The target is the HigA-family addiction module antidote protein from Alphaproteobacteria.

Target sequence: MARIVSRCPTHPGALLREDVIPATERSKAEIARLLGISRQHLYDILAERKPVSPEVGVRLGKLFGNGPGLWIRMQAAYDEW

Starting antibody Fv, numbered sequentially along each chain: VH: QVQLVQSGAEVKKPGSSVKVSCKASGGTISDYTISWVRQAPGQGLEWMGWIYPEVGYTNYAQKFQGRVIITADESSNTAYMELNSLKSEDTAVYYCAKPSRRIYSGGGYTSTFALGIWGQGTMVTVSS VL: DIVLTQTPLSLPVSLGDQASISCRSSQSVLNFVLGNLLHWYLQKPGQSPKLLIYKASNRASGVPDRFSGSGSGTDFTLKISRVEAEDLGVYFCSQGDLGTSVTFGAGTKLELK

Predicted starting complex, target first:
Amino acid sequence: MARIVSRCPTHPGALLREDVIPATERSKAEIARLLGISRQHLYDILAERKPVSPEVGVRLGKLFGNGPGLWIRMQAAYDEW
Amino acid sequence: QVQLVQSGAEVKKPGSSVKVSCKASGGTISDYTISWVRQAPGQGLEWMGWIYPEVGYTNYAQKFQGRVIITADESSNTAYMELNSLKSEDTAVYYCAKPSRRIYSGGGYTSTFALGIWGQGTMVTVSS
Amino acid sequence: DIVLTQTPLSLPVSLGDQASISCRSSQSVLNFVLGNLLHWYLQKPGQSPKLLIYKASNRASGVPDRFSGSGSGTDFTLKISRVEAEDLGVYFCSQGDLGTSVTFGAGTKLELK
């Protein structure tokens, strides 16, 4: 039996903010530059105000080496909420 | 502290399947990833795969692709590893493990797969 | 998959000795933004593995400062400045990130002479 999600799924911005970016020991400004997005765009993603688009998901996957799948799947789950 | 408690030892025949459980306490199973690692008697550690429970995203070691199924049930706070078509060489202790919570500067453990929390292990013996 | 080669496979010591264990990877484990994704574990007899060092040189919580890690890229070392009885067991290095297979070295057994 499928489970109904009873709480808001985690936005991929939260994973970036709380774990992945701190693990880099690099500034958010540097991460934004490496992703090819503005600092404000990155801040909006980290604040969960804007989505990780498919394009940004691909760039995240390339930068962190994990491919786009996790990022895109997290965002899709969040959007369905 | 999050603790991982695994199901008890099992004895299986070749060709059968086993499903090992890993229950989290003191935290939720869906916070970060859960990895499964096995160790044959007298041998080293062999990673089998991981799951990101919140979205059900899995990554399996190539050796186990097609035979291993890793799942999680948020309602019971439990992760599972199922290994099918068992052979005698699958006799091993099976561990679940997860990253520790980040508690200092220098980054989180999840993205680096530094596994700070381990279950007690589940012995699975496959014999004819 | 990245192969991790540990040397020696067995390391006999006396208590109080300095011990040094090598882990060499078949490919660089230096992630462009995450750093050296090489970790060290100790497995004592009858116990689960315990994380000692993460990202090459960072001690995990509760790990004594007699343990230190160093290295970058493909060549890594774990040192124990003065071996104590509680340090006996098998040491494993590991590597991996979100997008790759995790692999372990074969282990180095630290044991009394």
């Amino acid at each position: 039996m499928a489970r109904i999600v009873s709480r808001c799924p985690t936005h991929p911005g939260a994973l970036l903010r709380e774990d992945v970016i701190p693990a880099t020991e690099r500034s958010k400004a540097e991460i934004a530059r490496l992703l090819g997005i503005s600092r404000q765009h990155l801040y909006d993603i980290l604040a969960e105000r804007k989505p990780v688009s498919p394009e940004v998901g691909v760039r995240l996957g390339k930068l962190f080496g994990n491919g786009p799948g996790l990022w895109i799947r997290m965002q899709a789950a969040y959007d369905e909420w | 502290q999050v603790q991982l408690v695994q199901s008890g030892a099992e004895v299986k025949k070749p060709g059968s399947s086993v499903k090992v459980s890993c229950k989290a306490s003191g935290g939720t199973i869906s916070d970060y990833t859960i990895s499964w690692v096995r160790q044959a008697p007298g041998q080293g550690l062999e990673w089998m795969g991981w799951i990101y429970p919140e979205v059900g995203y899995t990554n399996y070691a190539q050796k186990f692709q097609g035979r291993v199924i890793i799942t999680a049930d948020e309602s019971s706070n439990t992760a599972y590893m199922e290994l099918n078509s068992l052979k005698s060489e699958d006799t091993a202790v099976y561990y679940c493990a997860k990253p520790s919570r980040r508690i200092y500067s220098g980054g989180g453990y999840t993205s680096t797969f530094a596994l700070g929390i381990w279950g007690q292990g589940t012995m699975v013996t496959v014999s004819s | 998959d990245i192969v991790l080669t540990q040397t020696p496979l067995s390391l006999p010591v006396s208590l109080g000795d300095q011990a040094s264990i090598s882990c060499r990877s078949s490919q660089s484990v230096l992630n462009f933004v995450l750093g050296n994704l090489l970790h060290w574990y100790l497995q004592k007899p009858g116990q689960s593995p315990k994380l000692l060092i993460y990202k090459a040189s960072n001690r995990a919580s509760g790990v004594p400062d007699r343990f230190s890690g160093s290295g970058s890229g493909t060549d890594f070392t774990l040192k124990i400045s003065r071996v104590e009885a509680e340090d006996l067991g098998v040491y494993f290095c590991s590597q991996g990130d979100l997008g790759t297979s995790v692999t372990f070295g074969a282990g180095t057994k630290l044991e009394l002479k």

Every structure and binding outcome here comes from computation, not measurement.

## Mutant 1

VH Arg102 hydrogen-bonds to the backbone of target Glu18 and touches Pro22, while VL Leu34 lies against target Ala23, Thr24 and Phe64. What does VH R102G with VL L34G do?

Prediction: The pair is predicted to weaken binding, so the starting design remains the reference. Neither glycine holds a steady contact and the pose shifts, probably because two supporting side chains are gone.

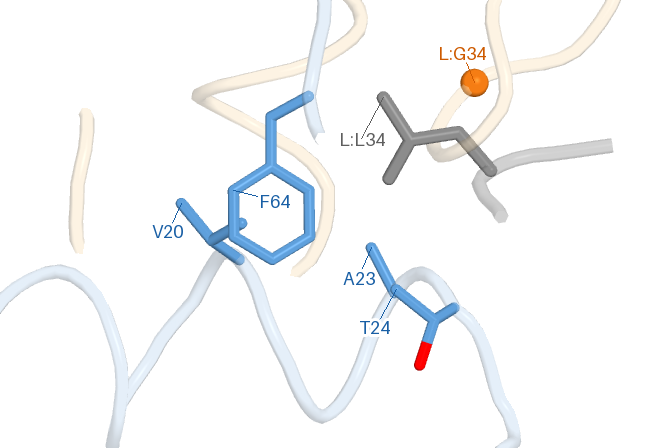
VL L34G, with the old side chain gray, the new residue orange, and target Val20, Ala23, Thr24 and Phe64 blue. Dashes in these pictures mark polar contacts in a single prediction; the text goes by what most predictions agree on, which may be fewer bonds.

## Mutant 2

VH Tyr57 rests on target Gly69, Leu70 and Arg73, and VL Gly99 grazes target Gly65 and Asn66. What follows from VH Y57A with VL G99N?

Prediction: Binding is predicted to weaken greatly, and no reliable pose emerges. Losing the broad tyrosine ring is a plausible cause, though the asparagine may contribute.

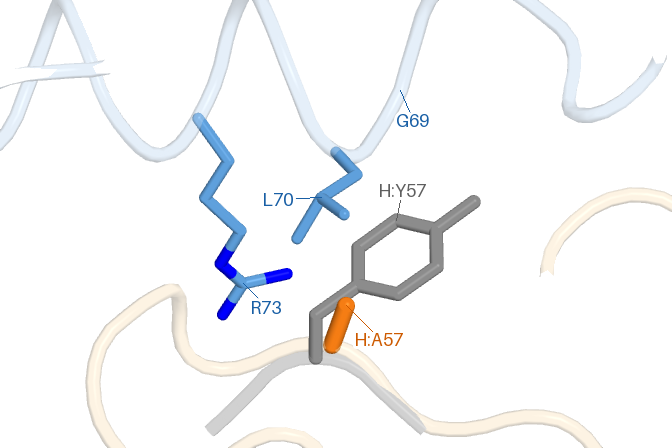
VH Y57A laid onto the reference pose, beside target Gly69, Leu70 and Arg73.

## Mutant 3

VH S30G/Y57N replaces the same tyrosine, plus a serine that brushes target Arg7. How does it fare?

Prediction: It is predicted to weaken binding sharply, leaving the pose uncertain. Both mutants lacking VH Tyr57 suffer, which suggests that its ring matters, although neither isolates it.

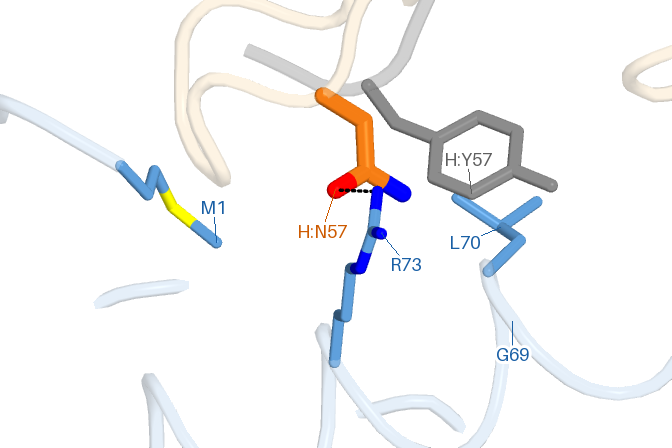
VH Y57N near target Gly69, Leu70 and Arg73.

## Mutant 4

VL Asn31 hydrogen-bonds to the target's Phe64 backbone, and VL Val33 contacts target Thr24, Arg26, Leu63 and Phe64. What if both change, along with the lightly engaged VL Gly99, in VL N31Q/V33T/G99R?

Prediction: Predicted binding is about the same, and the reference stays. Glutamine and threonine both bond to the target's Leu63 backbone, and arginine meets target Gly65 and Asn66. These gains may be offset by the threonine's loss of target Thr24 and Arg26.

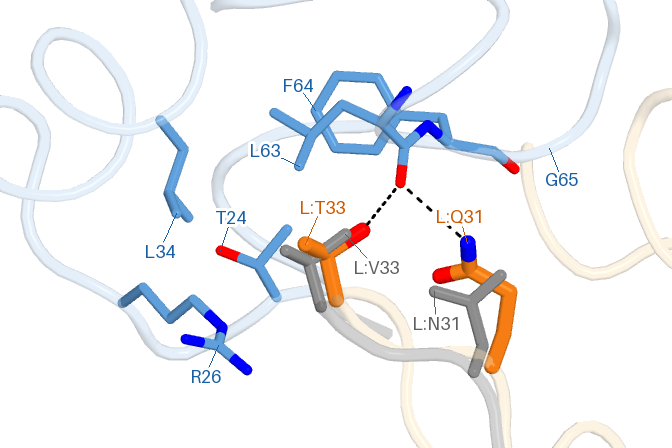
VL N31Q/V33T among target Thr24, Arg26, Leu63 and Phe64.

## Mutant 5

The backbones of VH Gly108 and VL Phe32 bond to target Asp19 and Arg26, respectively, and the phenylalanine covers target Leu34 and Leu63. What comes of VH G108F with VL F32D?

Prediction: Much weaker binding is expected, with no dependable pose. Aspartate probably suits the leucines poorly, and a ring replacing glycine could crowd the VH loop.

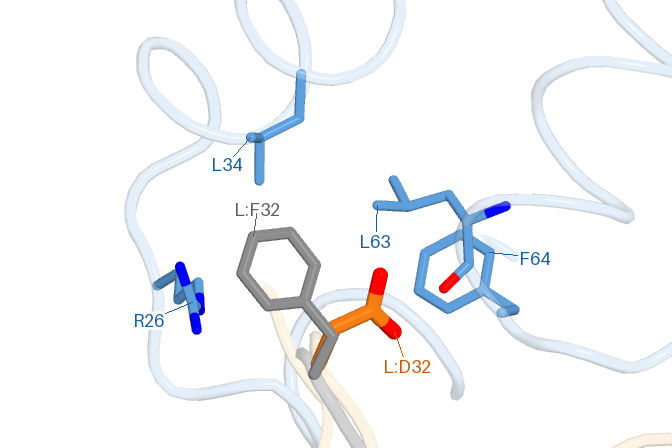
VL F32D overlaid on the reference pose, with target Arg26, Leu34 and Leu63.

## Mutant 6

VH Tyr52 sits against target Leu70 and Met74, while VH Glu54 touches target Pro9 and hydrogen-bonds to Thr10. What is the effect of VH Y52V/E54I?

Prediction: These mutations are predicted to weaken binding. The complex cannot be placed with confidence, but losing either the ring or the hydrogen bonds could be responsible.

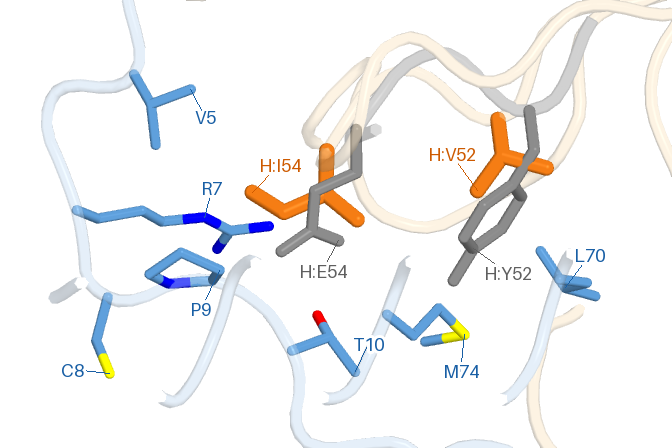
VH Y52V/E54I with target Pro9, Thr10, Leu70 and Met74.

## Mutant 7

VH Y52F/R102L removes the hydroxyl from the ring on target Leu70 and Met74 and replaces the arginine bonded to target Glu18. Does binding change?

Prediction: Computed binding holds about level, and neither mutation is kept. Phenylalanine additionally reaches target Leu15, while leucine finds no steady partner. The hydroxyl and arginine seem dispensable here, unless their effects cancel.

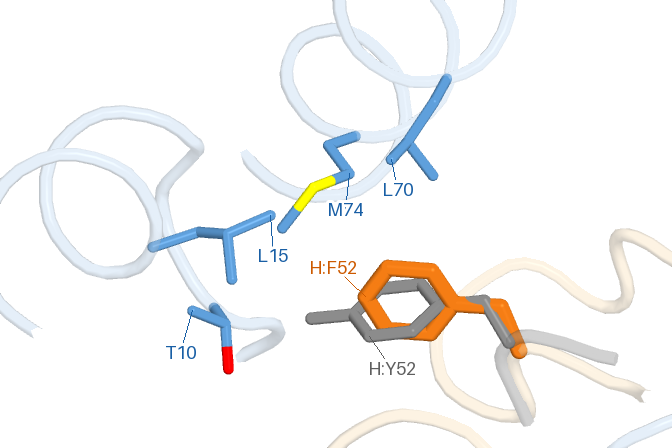
VH Y52F beside target Leu15, Leu70 and Met74.

## Mutant 8

VH Ser111 touches target Val20 and bonds through its backbone to target Asp19. VL Leu34 contacts target Ala23, Thr24 and Phe64. What happens with VH S111P and VL L34F?

Prediction: Together they are predicted to strengthen binding, and this mutant becomes the reference. Phenylalanine keeps the leucine's contacts and adds target Val20, perhaps filling this largely nonpolar patch better. Proline meets target Pro22, and target Asp19 trades hydrogen bonds with VH residues 110 and 111 for a salt bridge with VH Arg101. Either mutation could drive the gain.

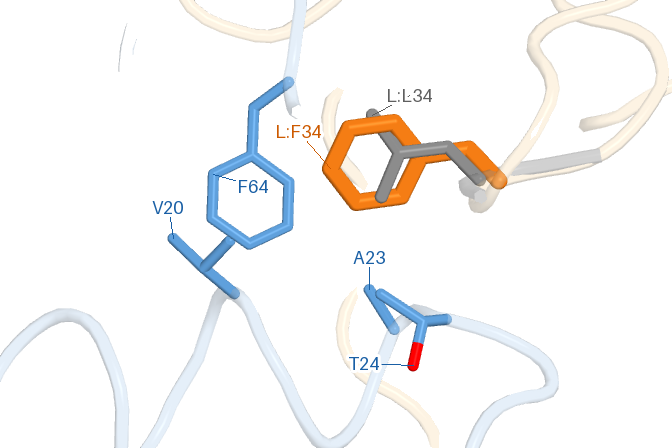
VL L34F against target Val20, Ala23, Thr24 and Phe64.

## Mutant 9

In this reference, VH Tyr52 still touches target Leu70 and Met74, but VH Arg102 has no steady contact. What does VH Y52F/R102L do now?

Prediction: This time it is predicted to weaken binding greatly. Both positions have the same contacts as before, which leaves the drop unexplained. The effect of a mutation pair can depend on its background.

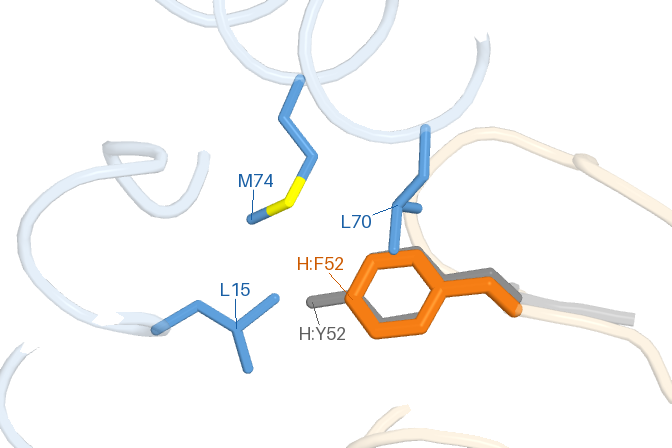
VH Y52F with target Leu15, Leu70 and Met74.

## Mutant 10

VH Asp31 has no stable target partner, and VH Tyr52 lies on target Leu70 and Met74. How does VH D31R/Y52F compare?

Prediction: Binding is predicted to strengthen, and both mutations enter the reference. Arginine forms a salt bridge with target Asp19, while phenylalanine touches target Leu15 and Leu70. Swapping negative for positive charge near an acidic residue probably helps.

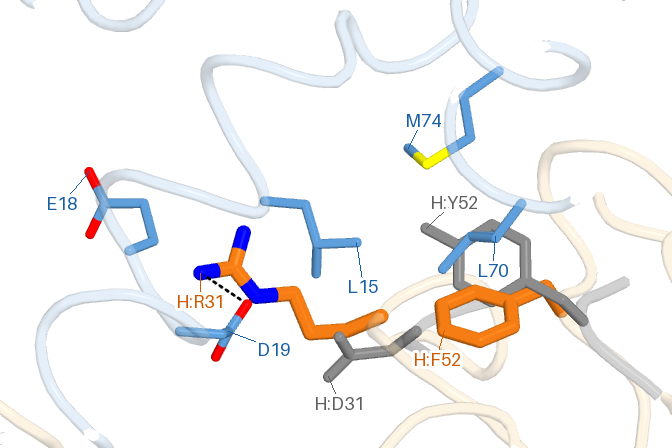
VH D31R/Y52F near target Leu15, Asp19 and Leu70.

## Mutant 11

VH Tyr109 and Thr110 skim the target around Pro22, while VL Phe34 covers target Val20, Ala23, Thr24 and Phe64. What about VH Y109F/T110I with VL F34Y?

Prediction: The combination is predicted to weaken binding severely. The pose shifts, VH Phe109 moves to target Leu15 and Leu70, VL Tyr34 misses target Val20, and the VH Arg31 salt bridge breaks. A more hydrophobic VH loop may favor a different placement.

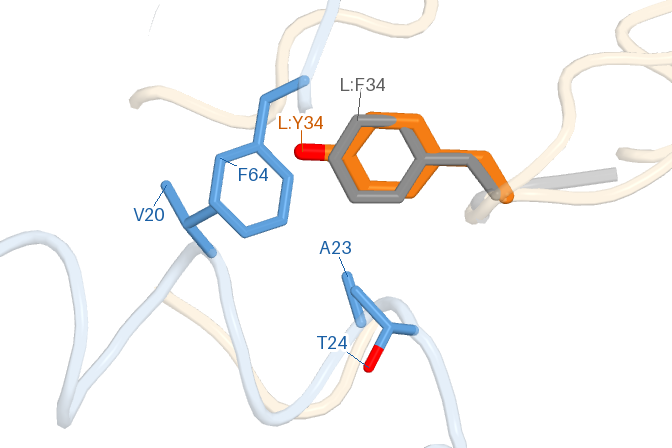
VL F34Y beside target Val20, Ala23, Thr24 and Phe64.

## Mutant 12

VH Glu54 now pairs with target Arg7 and bonds to Thr10, and VL Phe34 spans the target's Val20 and Phe64 patch. What results from VH E54R with VL F34L?

Prediction: Modelled binding weakens greatly, without a trustworthy pose. The new arginine may repel target Arg7, and leucine offers less surface than phenylalanine.

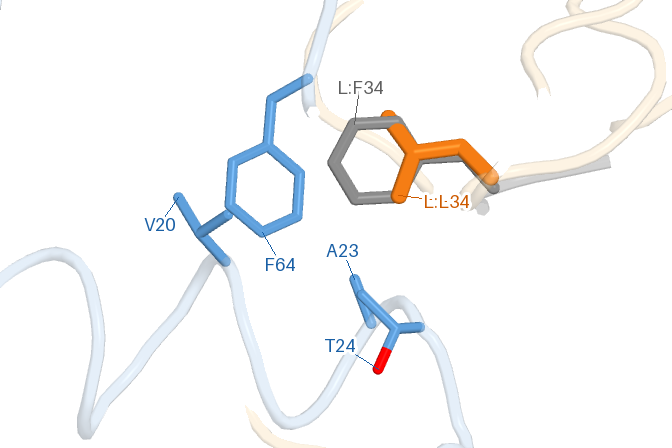
VL F34L with target Val20, Ala23, Thr24 and Phe64.

## Mutant 13

VH Thr110 grazes target Pro22 and Ala23, and VL Val33 nestles among target Thr24, Arg26, Leu63 and Phe64. How does VH T110I with VL V33H fare?

Prediction: It is predicted to weaken binding by a wide margin. Isoleucine reaches target Val20 and histidine bonds to the target backbone, but VH Pro111 and Phe113 leave target Ala23. That lost packing may outweigh the new hydrogen bonds.

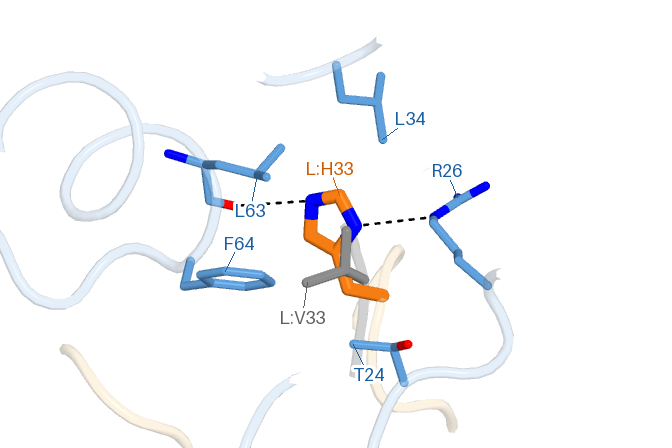
VL V33H among target Thr24, Arg26, Leu63 and Phe64.

## Mutant 14

VH Phe52 contacts target Leu15 and Leu70, whereas VH Ser30 and VL Asp97 only brush target Arg7 and Phe64, respectively. What does VH S30Y/F52I with VL D97E do?

Prediction: Weaker binding is predicted. Tyrosine and glutamate make no firm contacts, and isoleucine loses target Leu15, suggesting that a ring spans the two target leucines better.

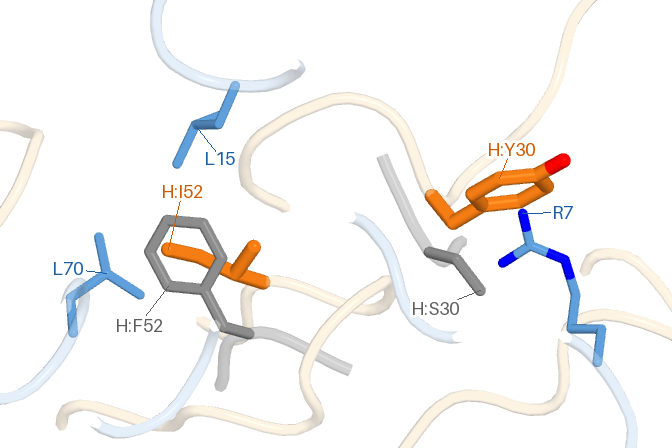
VH S30Y/F52I near target Arg7, Leu15 and Leu70.

## Mutant 15

VH Arg31 pairs with target Asp19, while VH Tyr104 has no lasting contact. What follows from VH R31D/Y104K?

Prediction: This pair is predicted to weaken binding. Neither new residue engages the target, so the missing salt bridge is the likeliest reason.

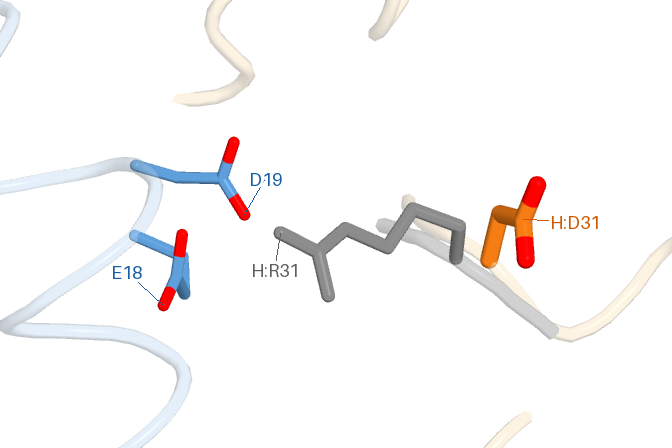
VH R31D beside target Glu18 and Asp19.

## Mutant 16

VH Phe52 lies on target Leu15 and Leu70, and VL Phe34 on the target's Val20 and Phe64 patch. What happens with VH F52L and VL F34N?

Prediction: Binding is predicted to weaken steeply, and the pose is unresolved. Removing both rings probably costs nonpolar packing at two sites.

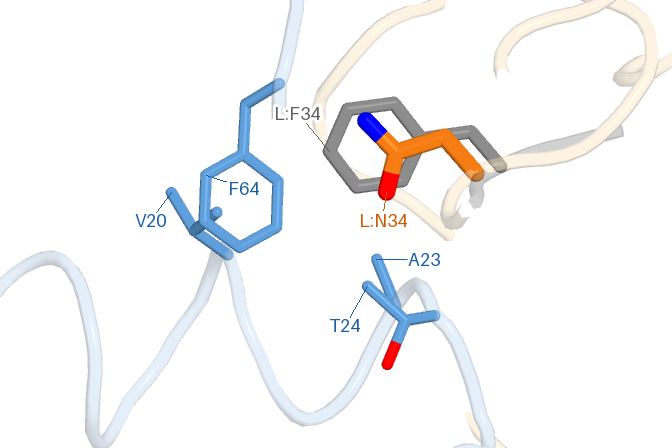
VL F34N with target Val20, Ala23, Thr24 and Phe64.

## Mutant 17

VH Arg102 lacks a steady partner, VH Pro111 now rests on target Asp19 and Ala23, and VL Asn31 only grazes target Phe64. What does VH R102L/P111F with VL N31H do?

Prediction: The trio is predicted to strengthen binding and is kept. Histidine lies against target Phe64 and bonds to its backbone, phenylalanine retains the proline's partners, and leucine stays unengaged. Elsewhere, VH Tyr57 gains a hydrogen bond to target Arg73. Fuller packing by the larger rings may help, but no mutation can be credited alone.

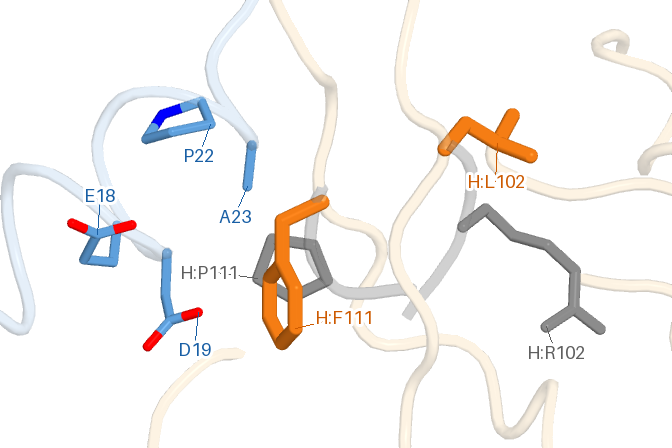
VH R102L/P111F near target Glu18, Asp19, Pro22 and Ala23.

## What the target wants

Mutant 17 is the best design overall and is predicted to bind far more strongly than the start. It carries VH D31R/Y52F/R102L/S111F and VL N31H/L34F.

Final sequence: VH: QVQLVQSGAEVKKPGSSVKVSCKASGGTISRYTISWVRQAPGQGLEWMGWIFPEVGYTNYAQKFQGRVIITADESSNTAYMELNSLKSEDTAVYYCAKPSRLIYSGGGYTFTFALGIWGQGTMVTVSS VL: DIVLTQTPLSLPVSLGDQASISCRSSQSVLHFVFGNLLHWYLQKPGQSPKLLIYKASNRASGVPDRFSGSGSGTDFTLKISRVEAEDLGVYFCSQGDLGTSVTFGAGTKLELK

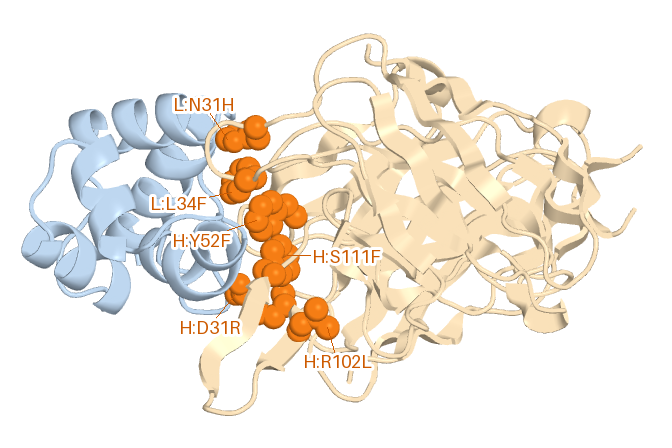
The final complex, with the target pale blue, the binder pale orange and side chains that differ from the start as orange spheres.

The predictions favor aromatic rings on the target's nonpolar patches: VH Phe52 and Tyr57 around target Leu70, VH Phe111 on target Ala23, VL Phe32 on target Leu34 and Leu63, and VL Phe34 across target Val20 and Phe64. VL His31 and the compact VL Val33 complete the packing around target Phe64. They also favor positive charge at VH 31 and 101 facing target Asp19, and a hydrogen-bonding glutamate at VH 54 beside target Thr10.

They disfavor losing the rings at VH 52, VH 57 or VL 32, smaller or more polar residues at VL 34, aspartate at VH 31, and isoleucine at VH 110. Because every mutant combines mutations, each preference is an inference that may change with the surrounding sequence.